# Designing a minibinder against an Acinetobacter protein tyrosine phosphatase

The binder covers a surface made mostly of loops, where arginines and histidines lie among exposed aromatic and aliphatic side chains. That surface belongs to a protein tyrosine phosphatase from Acinetobacter sp. ANC 4558, and the sequence shown may be a single domain. All structures and binding effects here are computed, and none has been measured.

Target sequence: MLNDLRIALLLMSLSIFNIACADVHVERPIEWGTLIHKTNNFYRVSSSVYRSKQPSKEFIPLLKQHNIDIILNLRVSNKDKILFKDLPFQLKHVPIRTYAMSKENLLDVMKVIQDAHQQNKNVLIHCYHGSDRTGATIAMYRIIFENWSTENALHEMKTGGYGFHPIWSNLEKLFSPKNIKWIQQELSNPST

Starting binder, 63 residues: MVTEADRERLRVVLDAVRRGDTVQTDADLLAVLRIVAAQSETASVPELLRAFRELEREARARE

Predicted complex (target, then binder):
């Protein structure tokens, strides 16, 4: 009887501790990407911009459900051409090696988003994981099209639960005031 | 000297090499190892390459 009381009190204290630890969650800011499907790393970034890992055939119904019009592939490989054959997606390809991602790459992807916005089209942006090249693209999108601070955009990229790999320190270096200004100027130039 | 922090970075490099997307050539690998070296307090590119080859061998041995 005494031993049963001690065991019960110990189990109760362990349960209370575990419940308290489980309740300590940091809420995502409301403006960060909204999770749609965890396994595909699929998030809605804004009303018209989405992000994911490399799509599979099984992902196609979910893309249709969210009215994706344009699929922007950031991978060196272009598996999307075969995967989306005979499907009503407009395919865009900006091949990027993560270690060598450039301000010119960011400009090219910002132009795809700008053109999509002008046509009221929904864009999915992806790489392999949907984390690093995609993350840098979304961070620039936040700055250019949503007027976010660089600090807030990079904070979402690195800590937003998308799987950013800290090894890619070169990606953060793309976000200098000089580079951002250059991209903004080039986006206002219709001949590019 | 290759630290455990350096080895964690090299495991990300190994994954990138095995997937064949961002790292396809020896030139790609050396470029990534320079990024790792720039973040290391103590390791050179040759030391990181040796440690990377060890990680490759260890990964193959487990398969």
């Amino acid at each position: 009887m005494l031993n049963d009381l001690r065991i019960a009190l110990l189990l109760m204290s362990l349960s209370i501790f575990n419940i308290a630890c489980a309740d300590v969650h940091v809420e995502r800011p409301i403006e960060w990407g909204t999770l749609i499907h965890k396994t595909n790393n699929f998030y809605r970034v804004s009303s018209s911009v989405y992000r994911s890992k490399q799509p599979s055939k099984e992902f196609i119904p979910l893309l249709k459900q969210h009215n994706i019009d344009i699929i922007l592939n950031l991978r060196v490989s272009n598996k999307d051409k075969i995967l989306f054959k005979d499907l009503p997606f407009q395919l865009k390809h900006v091949p990027i090696r993560t270690y060598a991602m450039s301000k010119e790459n960011l400009l090219d992807v910002m132009k795809v988003i700008q053109d999509a916005h002008q046509q009221n089209k929904n864009v999915l942006i992806h790489c392999y994981h949907g984390s690093d090249r995609t993350g840098a693209t979304i961070a620039m999108y936040r700055i250019i099209f949503e007027n976010w601070s660089t600090e807030n955009a990079l904070h979402e990229m690195k800590t937003g639960g998308y799987g950013f790999h800290p090894i890619w320190s070169n990606l953060e270096k793309l976000f200098s005031p000089k580079n951002i200004k250059w991209i903004q100027q080039e986006l206002s130039n219709p001949s590019t | 000297m290759v630290t455990e922090a350096d080895r964690e970075r090299l495991r990300v490099v190994l994954d990138a090499v095995r997937r064949g997307d961002t790292v396809q050539t020896d030139a790609d690998l050396l470029a990534v190892l320079r990024i790792v070296a720039a973040q290391s307090e103590t390791a050179s590119v040759p030391e990181l390459l040796r440690a990377f080859r060890e990680l490759e061998r260890e990964a193959r041995a487990r398969e």

The binder meets the target with its first two helices and the loop between them. Each trial makes one swap in the incumbent, the best design so far.

## 1. Methionine in place of Val32

The binder's Val32, in helix 2, rests against the target's Tyr99 and Trp168. Were the binder to take on methionine here, the predicted result would be a loss of binding.

Met32 touches both rings, but the binder's Thr22 loses its packing and a hydrogen bond with the target's Thr98. Despite gains along helix 1, the longer side chain may unsettle the loop.

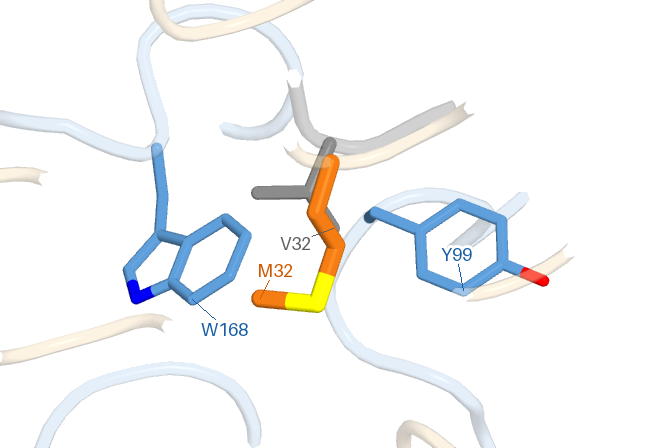
Methionine (orange) in place of Val32 (gray), with the target's Tyr99 and Trp168 in blue. In every panel, a dashed line is a polar contact in that particular model; some don't hold up in repeat predictions, and the text doesn't count them.

## 2. Isoleucine in place of Asp21

In the binder's loop, Asp21 forms salt bridges with the target's Arg75 and Arg133 and a hydrogen bond to the backbone of Val76. The isoleucine variant loses much of its predicted affinity.

No reliable bound arrangement emerges. A hydrocarbon side chain can make none of those polar bonds, which probably explains the drop.

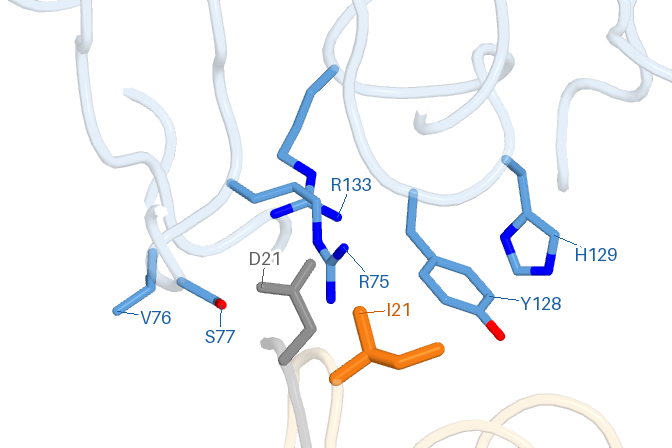
Isoleucine in place of Asp21, with target residues including Arg75, Val76 and Arg133.

## 3. Histidine in place of Arg19

Arg19, in the binder's first helix, lies against the target's Tyr128. In the prediction, the histidine mutant looks like an improvement, and it becomes the incumbent.

His19 keeps the packing and adds a hydrogen bond to Tyr128, while the binder's Asp15 gains one to the target's His129. These bonds likely help, as may removing a positive charge near the target's arginines.

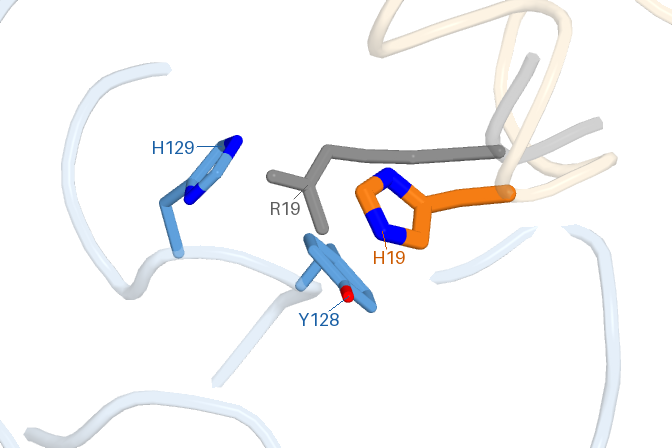
Histidine in place of Arg19, beside the target's Tyr128 and His129.

## 4. Serine in place of Thr25

The binder's loop residue Thr25 has no lasting contact with the target. For the serine variant, predicted affinity stays about level, so the incumbent stands.

Ser25 makes no steady contact either, and the missing methyl group seems to matter little.

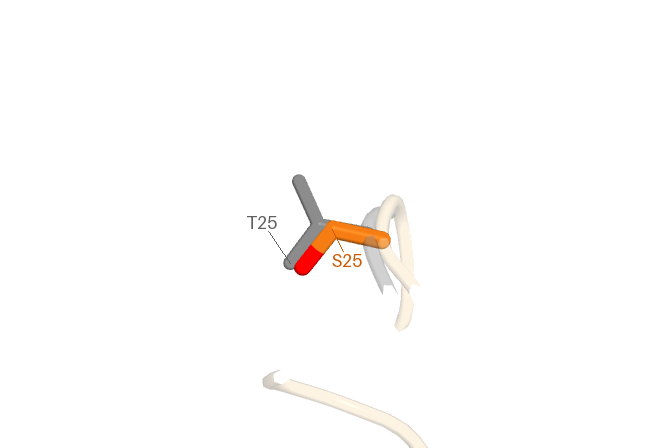
Serine in place of Thr25, with no target residue near enough to draw.

## 5. Lysine in place of Arg9

Arg9, in helix 1 of the binder, leans on the target's Ile167. Were lysine to take over, predicted binding would hardly change, and the swap is not kept.

Lys9 also touches Ile167. Both residues offer a long aliphatic stem with a positive tip, which may make them interchangeable here.

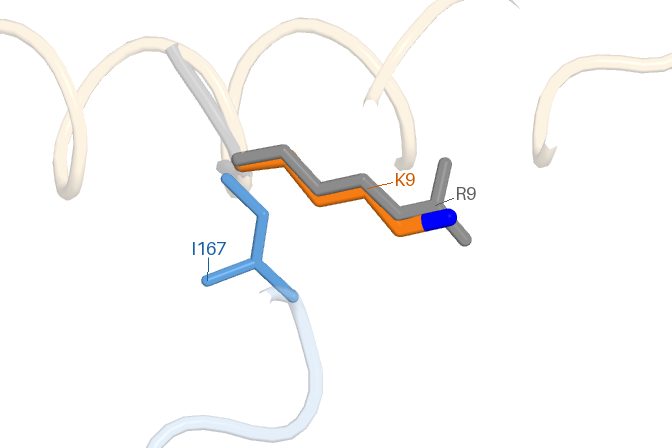
Lysine in place of Arg9, next to the target's Ile167.

## 6. Arginine in place of Asp21

The binder's Asp21 pairs with the target's Arg75 and Arg133. The arginine variant suffers a large loss of predicted affinity.

The modelling finds no convincing way to seat this binder. Reversing the charge presumably turns two attractions into repulsions.

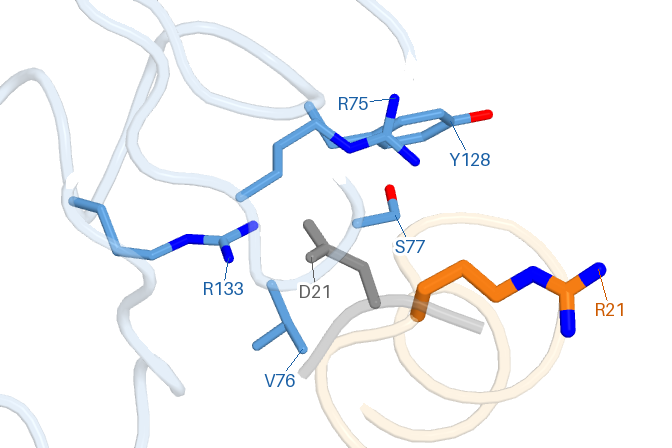
Arginine in place of Asp21, with target residues including Arg75 and Arg133.

## 7. Methionine in place of Ile35

In the incumbent, Ile35 of helix 2 touches only the target's Tyr99. The methionine mutant looks like a step forward in computed binding and becomes the incumbent, with His19 retained.

Met35 reaches the target's Trp168 and Asn170 as well as Tyr99. The binder's Val12 also picks up Trp168, and its Thr22 picks up Tyr99. A flexible, unbranched side chain probably fills the space beside these rings more fully.

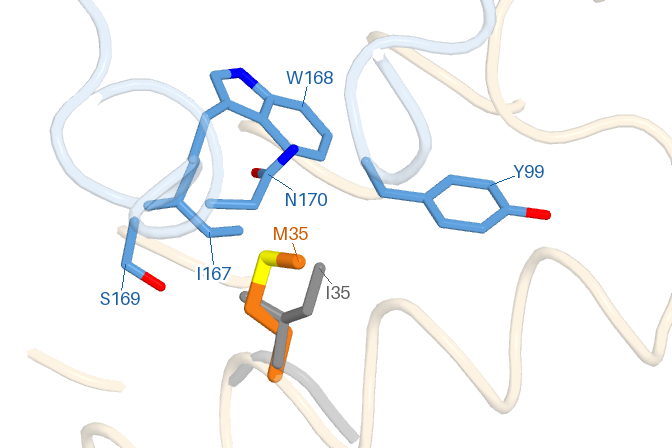
Methionine in place of Ile35, with target residues including Tyr99, Trp168 and Asn170.

## 8. Tyrosine in place of Asp28

Asp28, in the binder's second helix, forms a salt bridge with the target's Arg97 and both touches and hydrogen-bonds to Tyr99. For the tyrosine variant, predicted affinity falls steeply.

Tyr28 retains only the packing, and the binder's Thr22 loses its hydrogen bonds to the target's Thr98. The acid appears to secure both its own partners and the neighbouring loop.

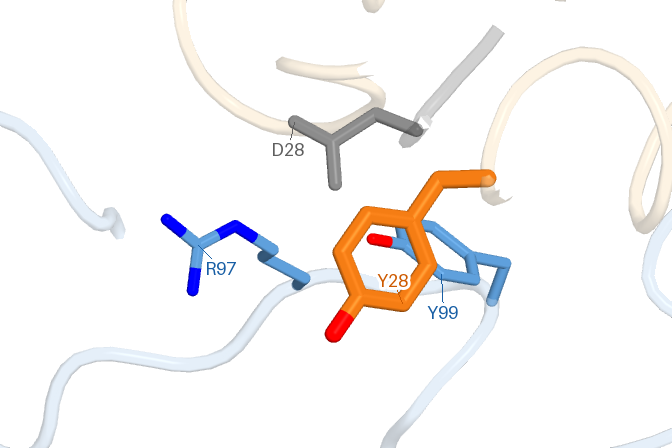
Tyrosine in place of Asp28, beside the target's Arg97 and Tyr99.

## 9. Tyrosine in place of Val12

The binder's Val12, in helix 1, nestles against the target's His165, Ile167 and Trp168. Were it to become tyrosine, the modelled result would be a severe loss of binding.

Tyr12 keeps all three partners and adds hydrogen bonds to the target's Asp132 and His165. However, the binder's Thr22 loses contacts with Thr98 and Tyr99 opposite. The bulky ring may shift the binder, costing more than its new bonds repay.

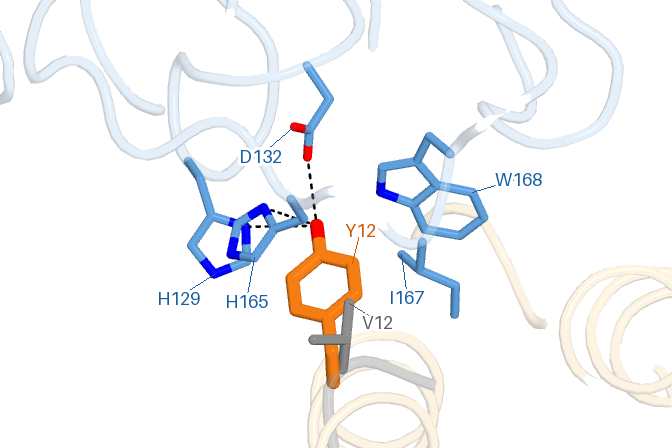
Tyrosine in place of Val12, among the target's His129, Asp132, His165, Ile167 and Trp168.

## 10. Valine in place of Arg9

In the current incumbent, Arg9 only grazes the target's Ile167. The valine variant is predicted to lose affinity heavily.

Val9 does pack against Ile167, but the binder's Val12 comes away from the target's Ile167 and Trp168. Valine suits helices less well than arginine or lysine and may disturb helix 1, although the contacts cannot establish this.

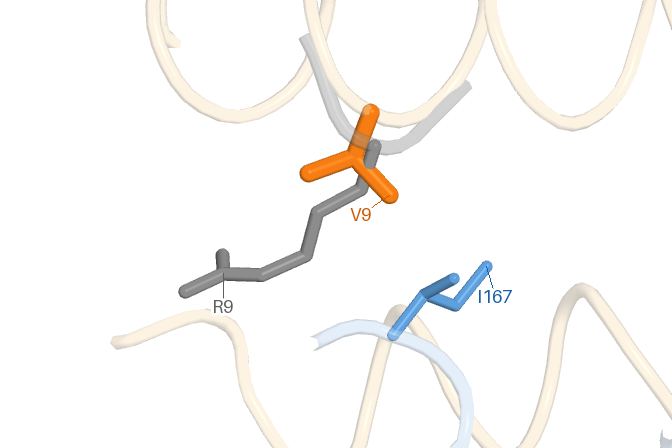
Valine in place of Arg9, next to the target's Ile167.

## 11. Glutamate in place of Asp28

The binder's Asp28 engages the target's Arg97 and Tyr99. By prediction, the glutamate mutant looks like a wash, and aspartate stays.

Glu28 preserves the salt bridge, hydrogen bond and packing. The carboxylate seems to count for more than the exact length of its side chain.

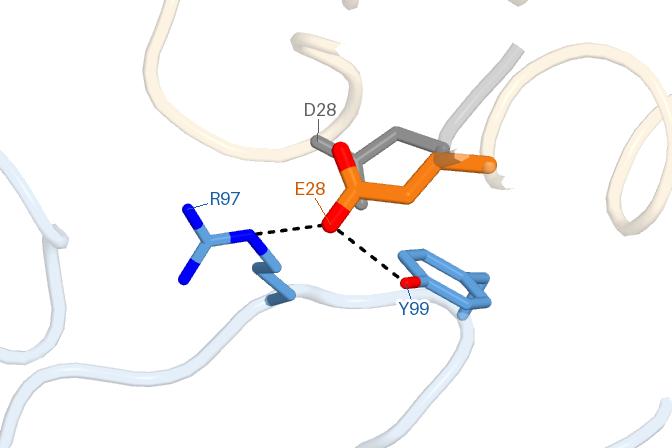
Glutamate in place of Asp28, beside the target's Arg97 and Tyr99.

## 12. Tryptophan in place of Val32

The binder's Val32 sits against the target's Tyr99 and Trp168. For the tryptophan variant, computed affinity drops far below the incumbent's.

Trp32 touches the same rings, but the binder's Val12 loses the target's Ile167 and Trp168, and its Thr22 loses a hydrogen bond to Thr98. As with methionine, extra bulk probably pushes other contacts apart.

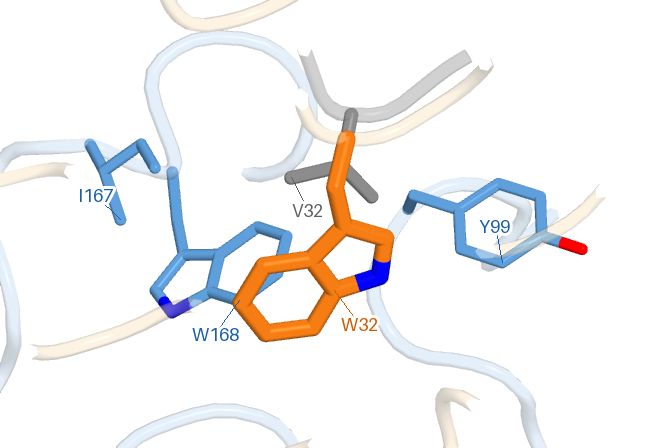
Tryptophan in place of Val32, with the target's Tyr99, Ile167 and Trp168.

## 13. Proline in place of Asp28

The binder's Asp28 makes polar bonds to the target's Arg97 and Tyr99. Were proline to replace it, binding would be expected to weaken greatly.

Pro28 merely rests on Tyr99, and the binder's Thr22 again loses its hydrogen bonds to the target's Thr98. Proline may strain the helix, but the missing carboxylate would explain both this result and the one for tyrosine.

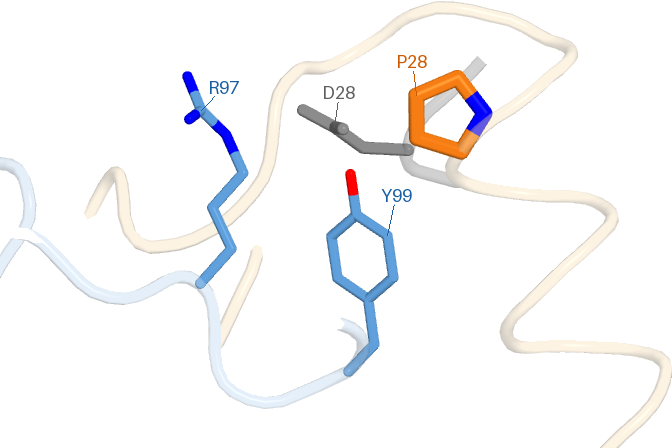
Proline in place of Asp28, beside the target's Arg97 and Tyr99.

## 14. Leucine in place of Val12

The binder's Val12 contacts the target's His165, Ile167 and Trp168. The leucine variant loses predicted affinity, though less than the tyrosine variant does.

Leu12 holds on to His165 and Ile167 but misses Trp168. Both replacements are larger than valine, which suggests that room is limited.

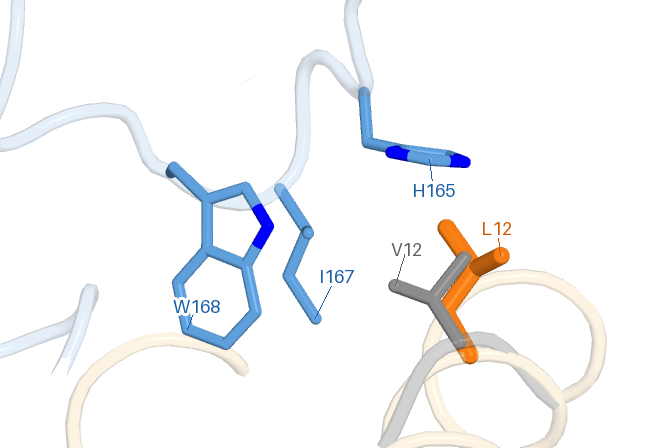
Leucine in place of Val12, against the target's His165, Ile167 and Trp168.

## 15. Tryptophan in place of Gln39

Gln39, in helix 2 of the binder, touches the target's Ile167 and hydrogen-bonds to its backbone. The tryptophan mutant looks about even in modelled binding and is not adopted.

Trp39 keeps both interactions and spreads onto the target's Pro166 and Ser169, while the binder's Val12 loses Trp168. The gains and the loss may cancel.

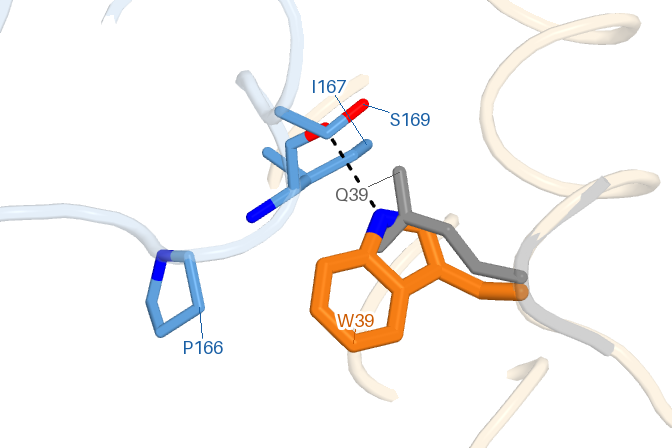
Tryptophan in place of Gln39, with the target's Pro166, Ile167 and Ser169.

## 16. Lysine in place of Asp21

The binder's Asp21 bridges the target's Arg75 and Arg133. For the lysine variant, predicted affinity falls sharply.

Lys21 finds no stable partner, and the adjacent Thr22 lets go of the target's Thr98. All three replacements tried here lack the negative charge, the likeliest common cause.

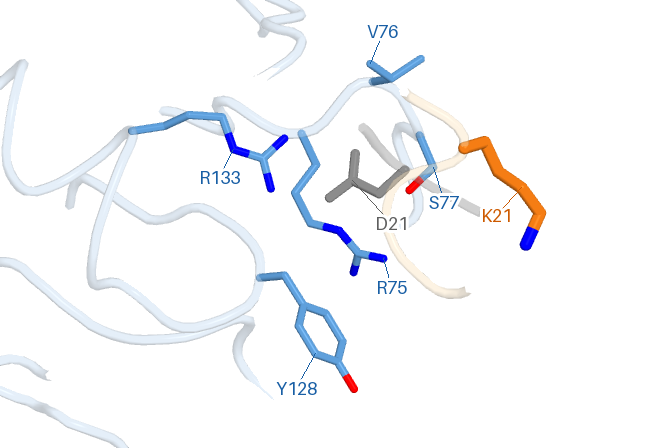
Lysine in place of Asp21, with target residues including Arg75 and Arg133.

## The resulting design

The best design carries histidine in place of Arg19 and methionine in place of Ile35. It is predicted to bind far better than the starting binder, and its interface is modelled with confidence.

Final binder: MVTEADRERLRVVLDAVRHGDTVQTDADLLAVLRMVAAQSETASVPELLRAFRELEREARARE

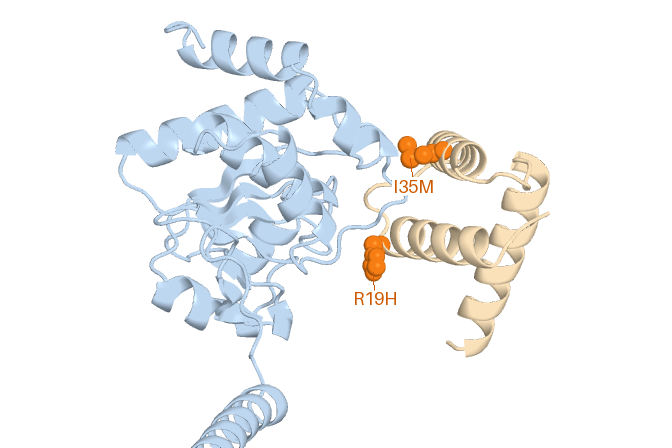
The final complex, with the target pale blue, the binder pale orange and the changed side chains as orange spheres.

## What the target wants from a binder

The predictions favor acids facing the target's arginines: aspartate at binder position 21 for Arg75 and Arg133, and aspartate or glutamate at 28 for Arg97. Between them, the binder's Thr22 is never swapped, but many variants with weaker predicted binding loosen its hold on the target's Thr98.

Around the target's Tyr99, Ile167 and Trp168, they favor closely fitted hydrophobic side chains, with valine at binder positions 12 and 32 and methionine at 35. Histidine at 19 suits the target's Tyr128. Position 9 accepts arginine or lysine, 25 threonine or serine, and 39 glutamine or tryptophan.

They argue against removing either acid, putting valine at 9, or enlarging positions 12 and 32, even when the larger residue adds contacts of its own.